Substitutions in a minibinder against an ArsR family transcriptional regulator

The target was an ArsR family transcriptional regulator from Alphaproteobacteria: MDDAKDRMITALSALAYGPRLDIFRYLVRAEPAGAYAGNIAEALDMRANTLSANLSILTRAGLISSTREGRFILYRANLGMMDTLLSYLTEDCCGGRKNTPSC

The starting binder had 94 residues: MMTREELIARGRELAEKKGMKPEEPDYLDPGYTVIEFAPDDFNPVEDKWIHVAYNEDDPEDSSIILIDGNNIVLEAENDSEDFEEILAIMEAYL

Predicted starting complex, target first:
Amino acid sequence: MDDAKDRMITALSALAYGPRLDIFRYLVRAEPAGAYAGNIAEALDMRANTLSANLSILTRAGLISSTREGRFILYRANLGMMDTLLSYLTEDCCGGRKNTPSC
Amino acid sequence: MMTREELIARGRELAEKKGMKPEEPDYLDPGYTVIEFAPDDFNPVEDKWIHVAYNEDDPEDSSIILIDGNNIVLEAENDSEDFEEILAIMEAYL
Repeated sequence: MDDAKDRMITALSALAYGPRLDIFRYLVRAEPAGAYAGNIAEALDMRANTLSANLSILTRAGLISSTREGRFILYRANLGMMDTLLSYLTEDCCGGRKNTPSC
Repeated sequence: MMTREELIARGRELAEKKGMKPEEPDYLDPGYTVIEFAPDDFNPVEDKWIHVAYNEDDPEDSSIILIDGNNIVLEAENDSEDFEEILAIMEAYL
């Protein structure tokens, strides 16, 4: 099995749902501070139970990370994972050049 | 409508019958409990798993959620008239 391909499919699958894409983009815009679940729920007008499941899906896919800050969980976009995904999709573009947006 | 302990017990019963194992509870915000059940060697795109979320401040905003391959497939809300029917569907799905 191609482990890199499986990880990319997992990430793409996790983003292929409008609300999860909105959560991810919200967290990208929140860098470097991140955001708590309450901030995300208010900004996106999302019910708390639905948000908790979608955050877990994104976390398990490696697209976001979490850290405990006291009684709260701080969420952050995993920009390294996003860079990996974009590189995977564009690998071997233009006769083998890598990581070139103009390719 | 169920208490936190009752809702978690219903999710645990469903999950453990299918060989899933619990993770420790965590918090989303103060007053919100999350516990998840997943199989060993979990694969997010191929495996099914159970997410239980209980809102201590608003118990109606609590649910058992079945997830399959990064998709939320079924949700049994604590205040749903169809709660038992939805759980039976979850059990058949798993």

The site was mostly helical. The binder's strands lay across target Ala48 to Arg60, a stretch rich in small and polar side chains, while its loops reached target Thr10 on one side and target Arg68 to Phe72 on the other. Acidic binder residues paired with target Arg47, Arg60 and Arg68.

All structures and binding changes here came from computation, and none was observed experimentally. Each variant was built on the template, meaning the best design up to that point, and compared with it. Substitutions always refer to the binder.

1. For p.Leu28Phe, the prediction was essentially unchanged binding. In its loop, binder Leu28 had rested against target Ala37, Ala48 and Ser52, whereas phenylalanine only grazed target Arg68, Arg71 and Ile73. The leucine's contacts apparently counted for little, and the starting design remained the template.

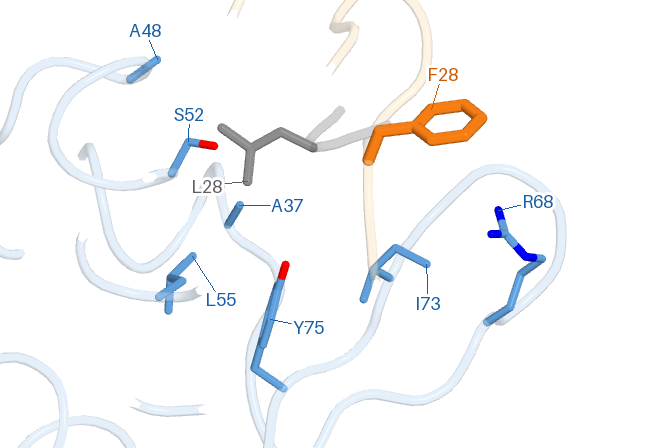
Close-up of p.Leu28Phe, with the old side chain gray, the new one orange and target residues, including Ala37, Ala48, Ser52 and Arg68, blue. Each close-up shows one of several predicted models, with close polar atoms joined by dashes; the description keeps to bonds found in a majority of the models.

2. The pair p.Ala38Ile + p.Asn43His probably improved binding, according to the model. Binder Asn43, in a loop, had lacked a steady partner, but histidine lay against target Asp6 and hydrogen bonded to it. On strand 2, isoleucine only brushed target Arg60, as alanine had. Binder Val45 lost target Ile9, and binder Trp49 lost target Ser56. The new bond or isoleucine's preference for strands could have helped, but neither substitution was tested alone. Both were carried forward.

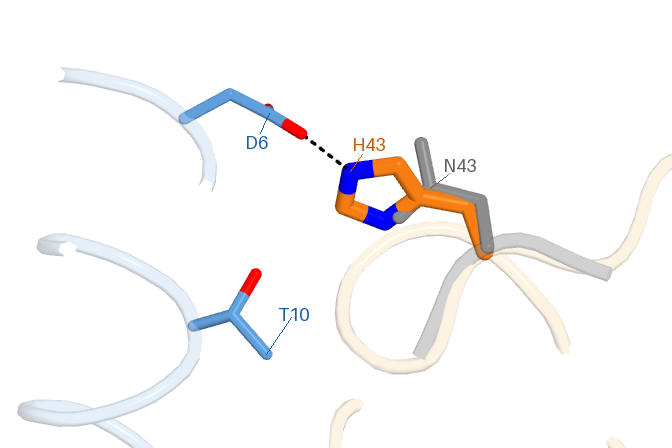
Close-up of p.Asn43His with target Asp6 and Thr10.

3. When p.Asn70Met was assessed, the binder was predicted to perform like the template, which was kept. Binder Asn70, in a loop, had hydrogen bonded to target Ser13 and the Thr10 backbone. Methionine replaced those bonds with wider packing across target Thr10, Ser13, Ala14, Ile57 and Ala61, suggesting a roughly even trade.

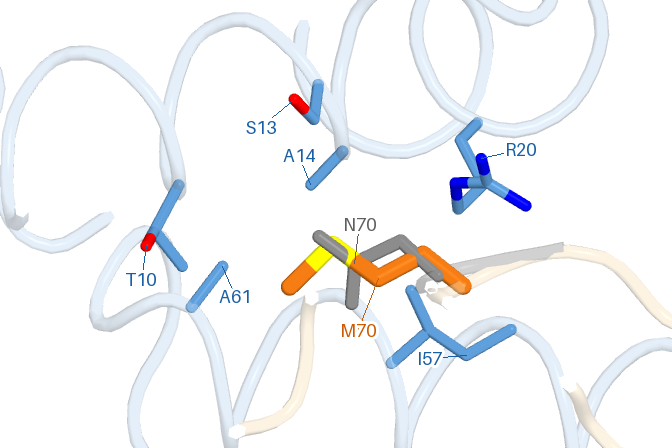
Close-up of p.Asn70Met among target Thr10, Ser13, Ala14, Arg20, Ile57 and Ala61.

4. Following p.Ile38Leu + p.His51Trp, modelled binding was far weaker, and both were dropped. Leucine skimmed target Arg60 much as isoleucine had. On strand 3, tryptophan gave up the histidine's hydrogen bond to target Ser52 and made one to target Asn49. Meanwhile binder Glu75 lost its bond to that asparagine, and binder Ile65 and Ile72 came off target Ala53. The larger ring plausibly crowded a close-fitting patch, though the leucine may have contributed.

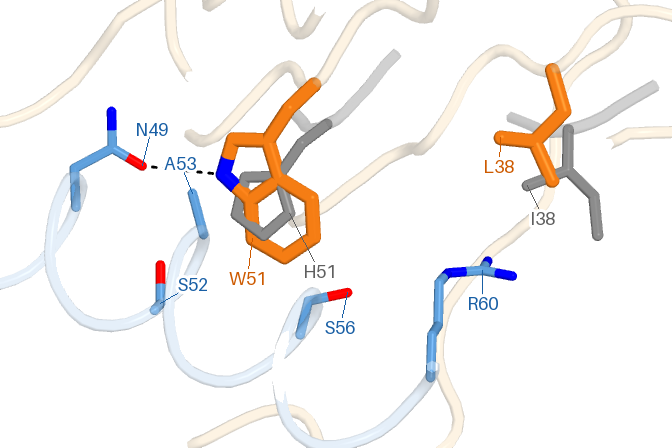
Close-up of p.Ile38Leu + p.His51Trp with target Asn49, Ser52, Ala53, Ser56 and Arg60.

5. If p.Gly69Leu was made, the binder was expected to bind about equally well, so the template stood. Like the loop glycine, leucine hardly reached target Ser13, giving its added hydrophobic surface little to cover. Neighboring binder Asn70 lost packing against target Ala14 and Ile57, while binder Asp26 and Asp29 gained some against target Ile73 and Phe72, respectively.

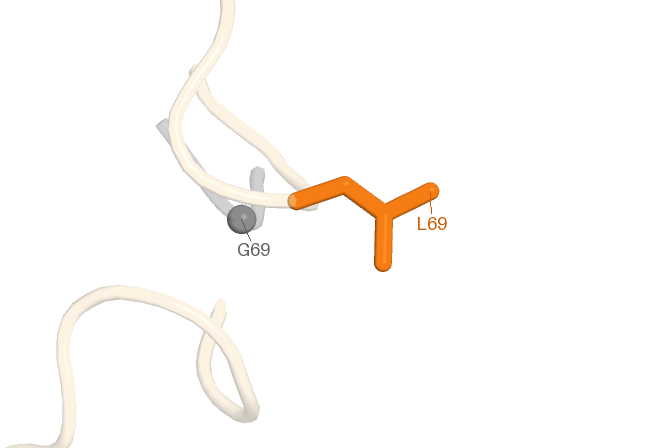
Close-up of p.Gly69Leu, with no target residue near enough to be drawn.

6. For p.Leu28Glu + p.Glu36Arg, the computed call was greatly weakened binding, and the pair was discarded. Binder position 28 made only glancing contacts before and after. On strand 2, binder Glu36 had hydrogen bonded to target Ser56 and formed a salt bridge with target Arg60. Arginine lost both and put two positive charges close together. That repulsion seemed the likeliest cause, although it was not isolated.

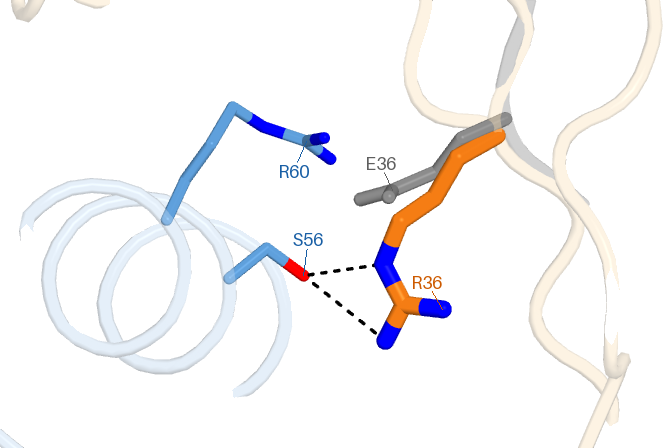
Close-up of p.Glu36Arg with target Ser56 and Arg60.

7. The combination p.Pro44Arg + p.Asp61Glu probably impaired binding, going by the prediction, and was not kept. Binder Pro44 had sat against target Thr10, whereas arginine reached over to target Arg60 and bonded to its backbone. Adjacent binder His43 lost target Asp6. In another loop, binder Glu61 preserved the salt bridge to target Arg47 and added a backbone bond to target Asn49. Removing the rigid proline may have unsettled its loop.

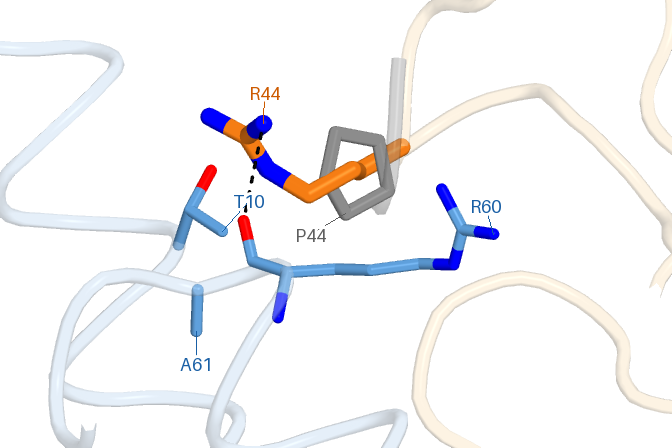
Close-up of p.Pro44Arg with target Thr10, Arg60 and Ala61.

8. Assessed with p.Pro30Arg + p.Glu36Lys, the binder fell far below the template in predicted binding. Binder Pro30 had leaned on target Arg71 and Phe72, while arginine instead met target Gly38 and formed a salt bridge with target Glu42. Lysine lost the glutamate's bonds to target Ser56 and Arg60 and placed a like charge beside the latter. Repulsion again looked responsible, and neither substitution was retained.

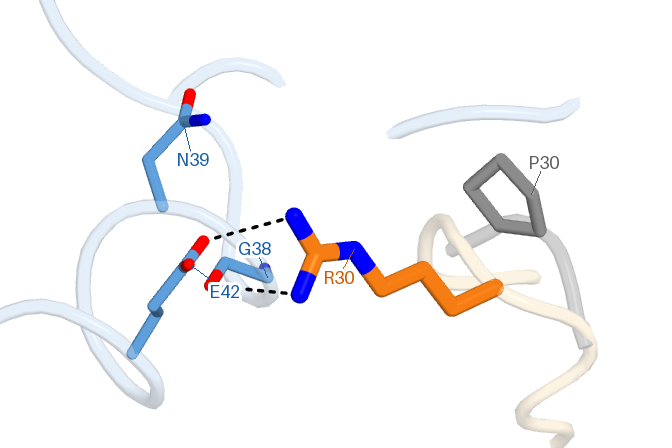
Close-up of p.Pro30Arg with target Gly38, Asn39 and Glu42, the old binder laid onto the new pose.

9. Following p.Glu36Gln + p.Asn55Val, the binder was modelled to bind about as strongly as before, leaving the template in place. Glutamine gave up the salt bridge but hydrogen bonded to both target Ser56 and Arg60. On strand 3, valine just skirted target Ala48 and Asn49, where asparagine had made no steady contact. Unless valine masked a loss, reach and hydrogen bonding seemed sufficient at binder position 36 without a negative charge.

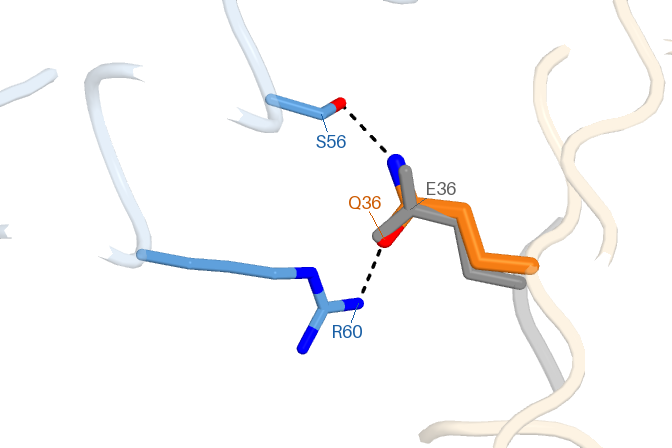
Close-up of p.Glu36Gln with target Ser56 and Arg60.

10. If p.Trp49Met was made, the binder was predicted to bind better. Both side chains lay against target Arg60 from strand 3. Elsewhere, binder Tyr32 exchanged packing against target Asn49 for a bond to the target Ala48 backbone, and binder Asn70 lost its bond to target Thr10. These contacts did not explain the gain, though a slimmer, flexible side chain may have fitted more easily beside the arginine. This variant became the template.

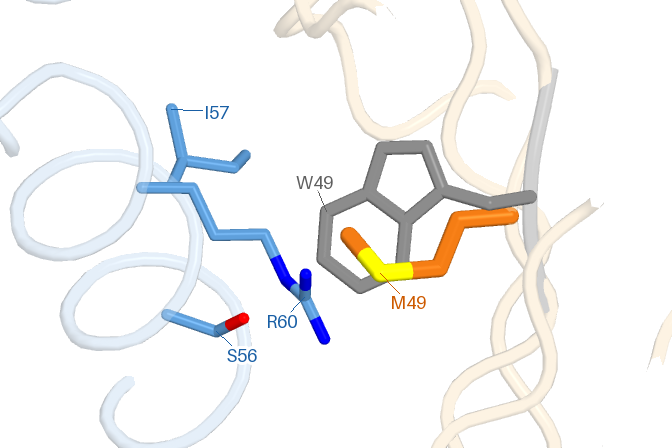
Close-up of p.Trp49Met with target Ser56, Ile57 and Arg60.

11. For p.Glu36Arg + p.Glu75His, the prediction was much weaker binding, and the template was retained. This time arginine kept a hydrogen bond to target Ser56, but it still faced target Arg60 with a like charge. On strand 5, histidine maintained the bond to target Asn49 and lost the salt bridge to target Arg47. Three pairs with different second substitutions now implicated positive charge at binder position 36.

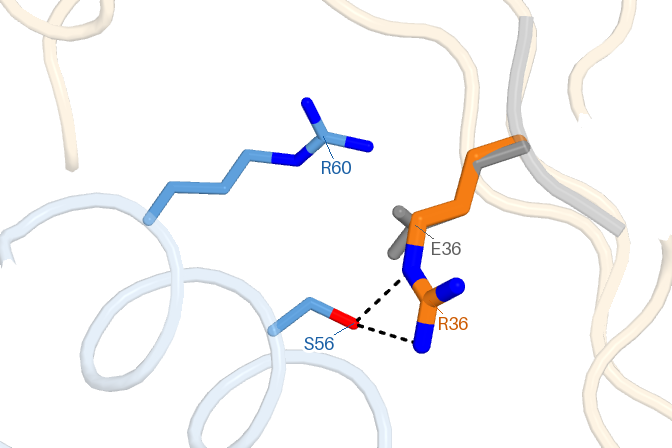
Close-up of p.Glu36Arg beside target Ser56 and Arg60.

12. Together, p.Pro25Gln + p.Pro30Glu probably improved binding, by the model's estimate. Glutamine lightly touched target Arg60, where proline had lacked a steady contact. Binder Glu30 stayed against target Arg71, left target Phe72 and formed a backbone-to-backbone hydrogen bond with that arginine. Binder Tyr27 gained a backbone bond to target Tyr75 and binder Ile38 settled against target Arg60, although binder Tyr32 lost its bonds to the target backbone. Proline restricts the chain and has no amide hydrogen, so replacing one or both may have let this loop fit better. Both substitutions entered the template.

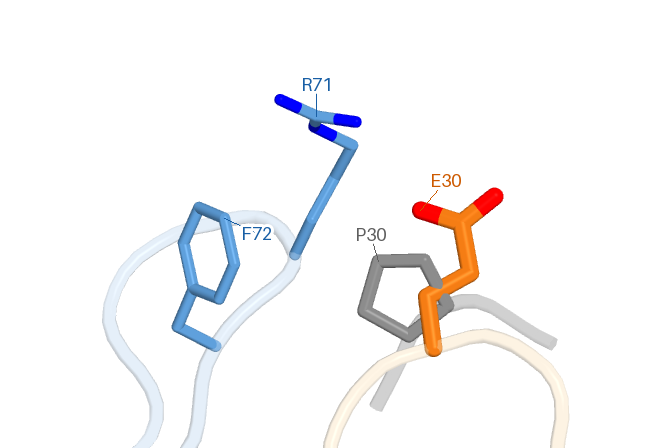
Close-up of p.Pro30Glu with target Arg71 and Phe72.

13. When p.Val34Ile + p.Glu75Phe was assessed, computed binding roughly matched the template's, and neither was adopted. On strand 2, isoleucine was as marginal against target Ser52 as valine had been. Phenylalanine lay against target Asn49, giving up the glutamate's hydrogen bond there and its salt bridge to target Arg47. Binder Asp61 and Glu77 also paired with that arginine, which may have made the bridge expendable.

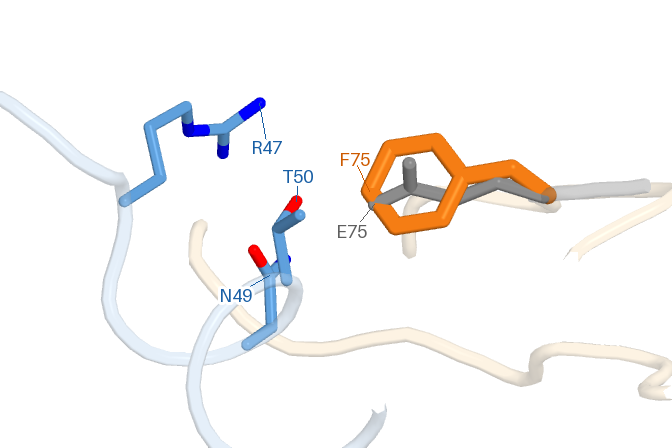
Close-up of p.Glu75Phe with target Arg47, Asn49 and Thr50.

14. Following p.Ile65Tyr, predicted binding was about as strong as before, so isoleucine stayed. From strand 4, tyrosine kept the contact with target Ala53, extended to target Asn49 and hydrogen bonded to the side chain and backbone of target Thr50. The extra contacts brought no evident benefit, perhaps because stripping water from polar groups offset them.

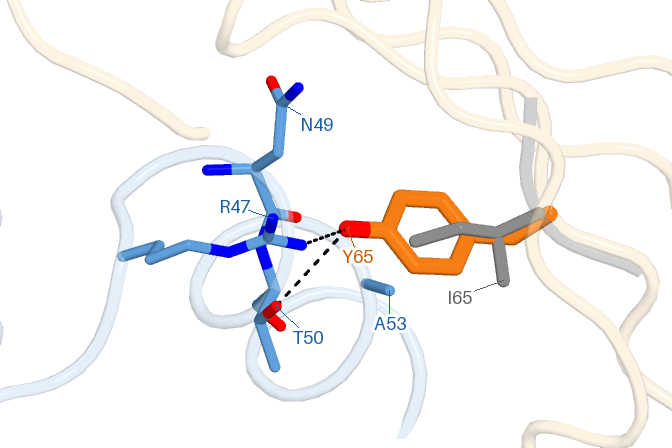
Close-up of p.Ile65Tyr with target Arg47, Asn49, Thr50 and Ala53.

15. If p.His43Tyr was made, the binder was expected to bind about equally well, and the template did not change. Tyrosine still set a ring against target Asp6 but lacked the histidine's hydrogen bond, while binder Val45 regained target Ile9. The bond appeared either modest in value or easily compensated.

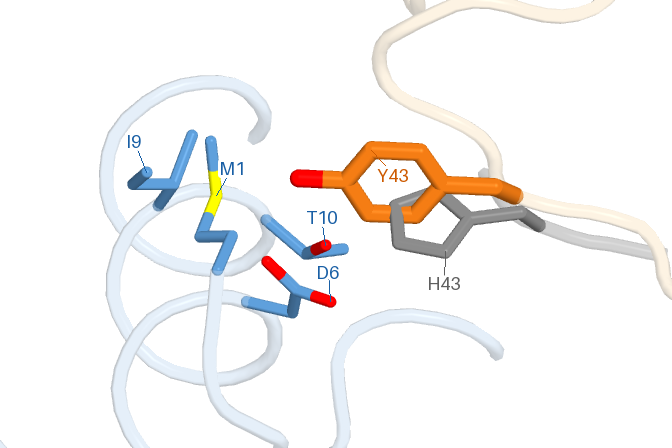
Close-up of p.His43Tyr with target Met1, Asp6, Ile9 and Thr10.

16. For p.His43Ile + p.Glu77Leu, the modelled call was no real change, and neither was taken up. Isoleucine lost the histidine's hold on target Asp6 altogether, and binder Val45 again picked up target Ile9. On strand 5, leucine traded a salt bridge with target Arg47 for faint contact with it and target Asn49. Neither polar interaction seemed essential, which cautioned against crediting histidine alone for variant 2.

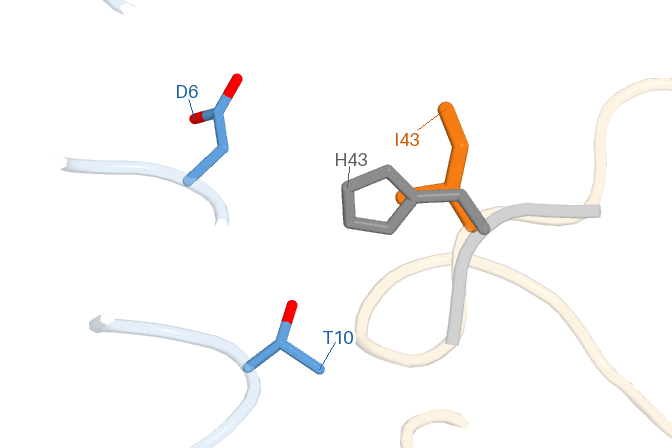
Close-up of p.His43Ile with target Asp6 and Thr10.

17. The pair p.Ile38Thr + p.Gly69Ala probably impaired binding, as modelled, and was set aside. Binder Ile38 had by now been resting on target Arg60, which the smaller, more polar threonine scarcely reached. Binder Glu23 also lost its salt bridge to that arginine. Alanine gained closer contact with target Ser13 and a backbone bond to target Arg20. A looser grip on target Arg60 was one plausible cause, and strain from replacing a loop glycine was another, although leucine had been tolerated there.

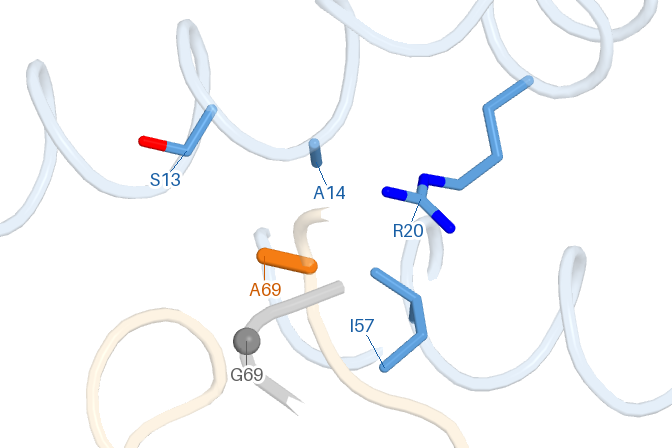
Close-up of p.Gly69Ala with target Ser13, Ala14, Arg20 and Ile57, the old binder laid onto the new pose.

18. Assessed with p.Glu36Asn + p.Ile72Gln, the binder was predicted to underperform the template, which stayed. Asparagine, one carbon shorter than glutamate or glutamine, apparently fell short of bonding to target Ser56 and Arg60. On strand 5, glutamine lost the isoleucine's contact with target Ala53 and merely grazed target Thr50. Binder Ile65 left that alanine too, so either substitution could have been costly.

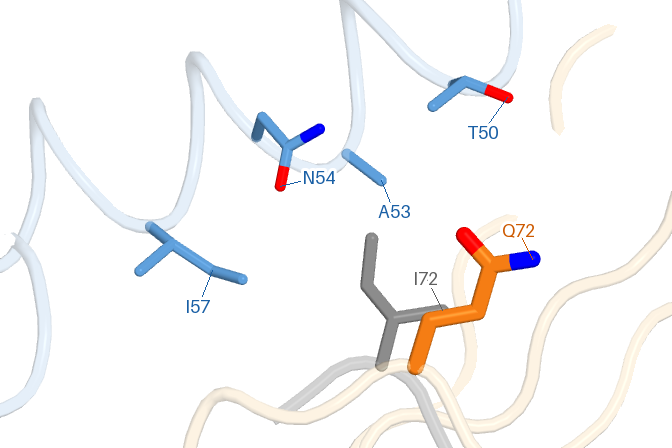
Close-up of p.Ile72Gln with target Thr50, Ala53, Asn54 and Ile57.

19. Following p.Glu36Pro, computed binding was far weaker, and glutamate was kept. Proline made neither the hydrogen bond to target Ser56 nor the salt bridge to target Arg60, and binder Tyr27 lost its contacts with target Ser56 and Thr59. This single substitution isolated the position's sensitivity, though proline may have distorted the strand as well as removing the bonds.

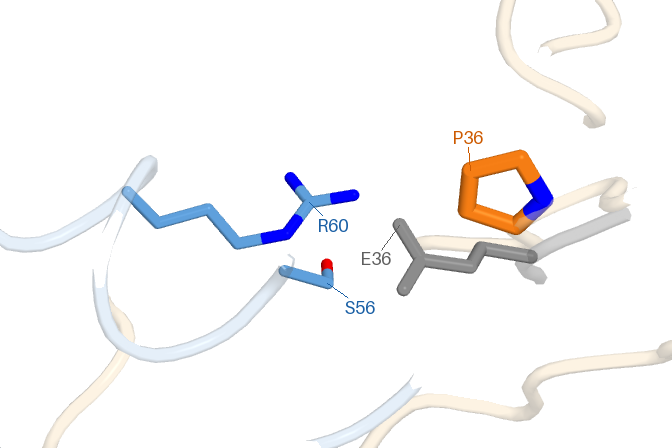
Close-up of p.Glu36Pro with target Ser56 and Arg60.

The best design overall was variant 12, carrying p.Pro25Gln + p.Pro30Glu + p.Ala38Ile + p.Asn43His + p.Trp49Met. It was predicted to bind far better than the starting design, with a confidently modelled interface.

Its sequence was: MMTREELIARGRELAEKKGMKPEEQDYLDEGYTVIEFIPDDFHPVEDKMIHVAYNEDDPEDSSIILIDGNNIVLEAENDSEDFEEILAIMEAYL

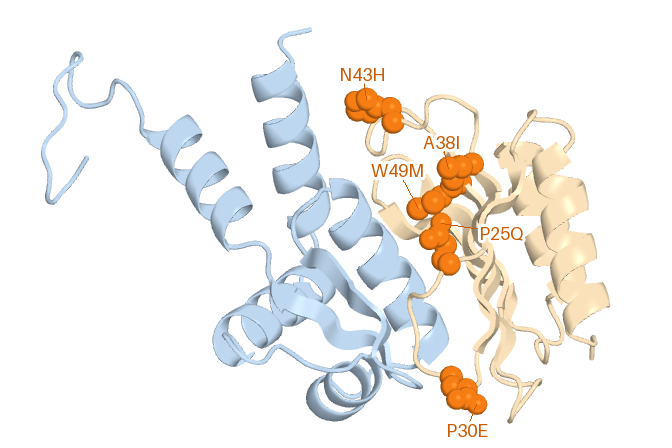
The whole final complex, with the target pale blue, the binder pale orange and side chains that differ from the start as orange spheres.

The predictions favored, above all, a binder that accommodated target Arg60. Binder position 36 needed a hydrogen bond acceptor long enough to reach both it and target Ser56, with glutamate serving and glutamine apparently doing as well. In the best design, binder Glu23 added a salt bridge, and binder Ile38, Phe42 and Met49 supplied hydrophobic packing around the arginine. Methionine over tryptophan was the only gain traced to a single substitution.

Along the same target helix, the favored arrangement kept binder His51 bonded to target Ser52, with hydrophobic binder residues at 65 and 72 covering target Ala53. The predictions also preferred the binder loop with Gln25 and Glu30 in place of prolines, where it made backbone bonds to target Arg71 and Tyr75. Binder positions 43, 70, 75 and 77 tolerated quite different side chains, although target Arg47 was never left without acidic partners.

The changes to avoid, by these predictions, were chiefly a positive charge or proline at binder position 36. Paired substitutions also cast suspicion on a shorter side chain there, a bulky ring at binder position 51, polar residues at binder positions 38 and 72, and the loss of binder Pro44.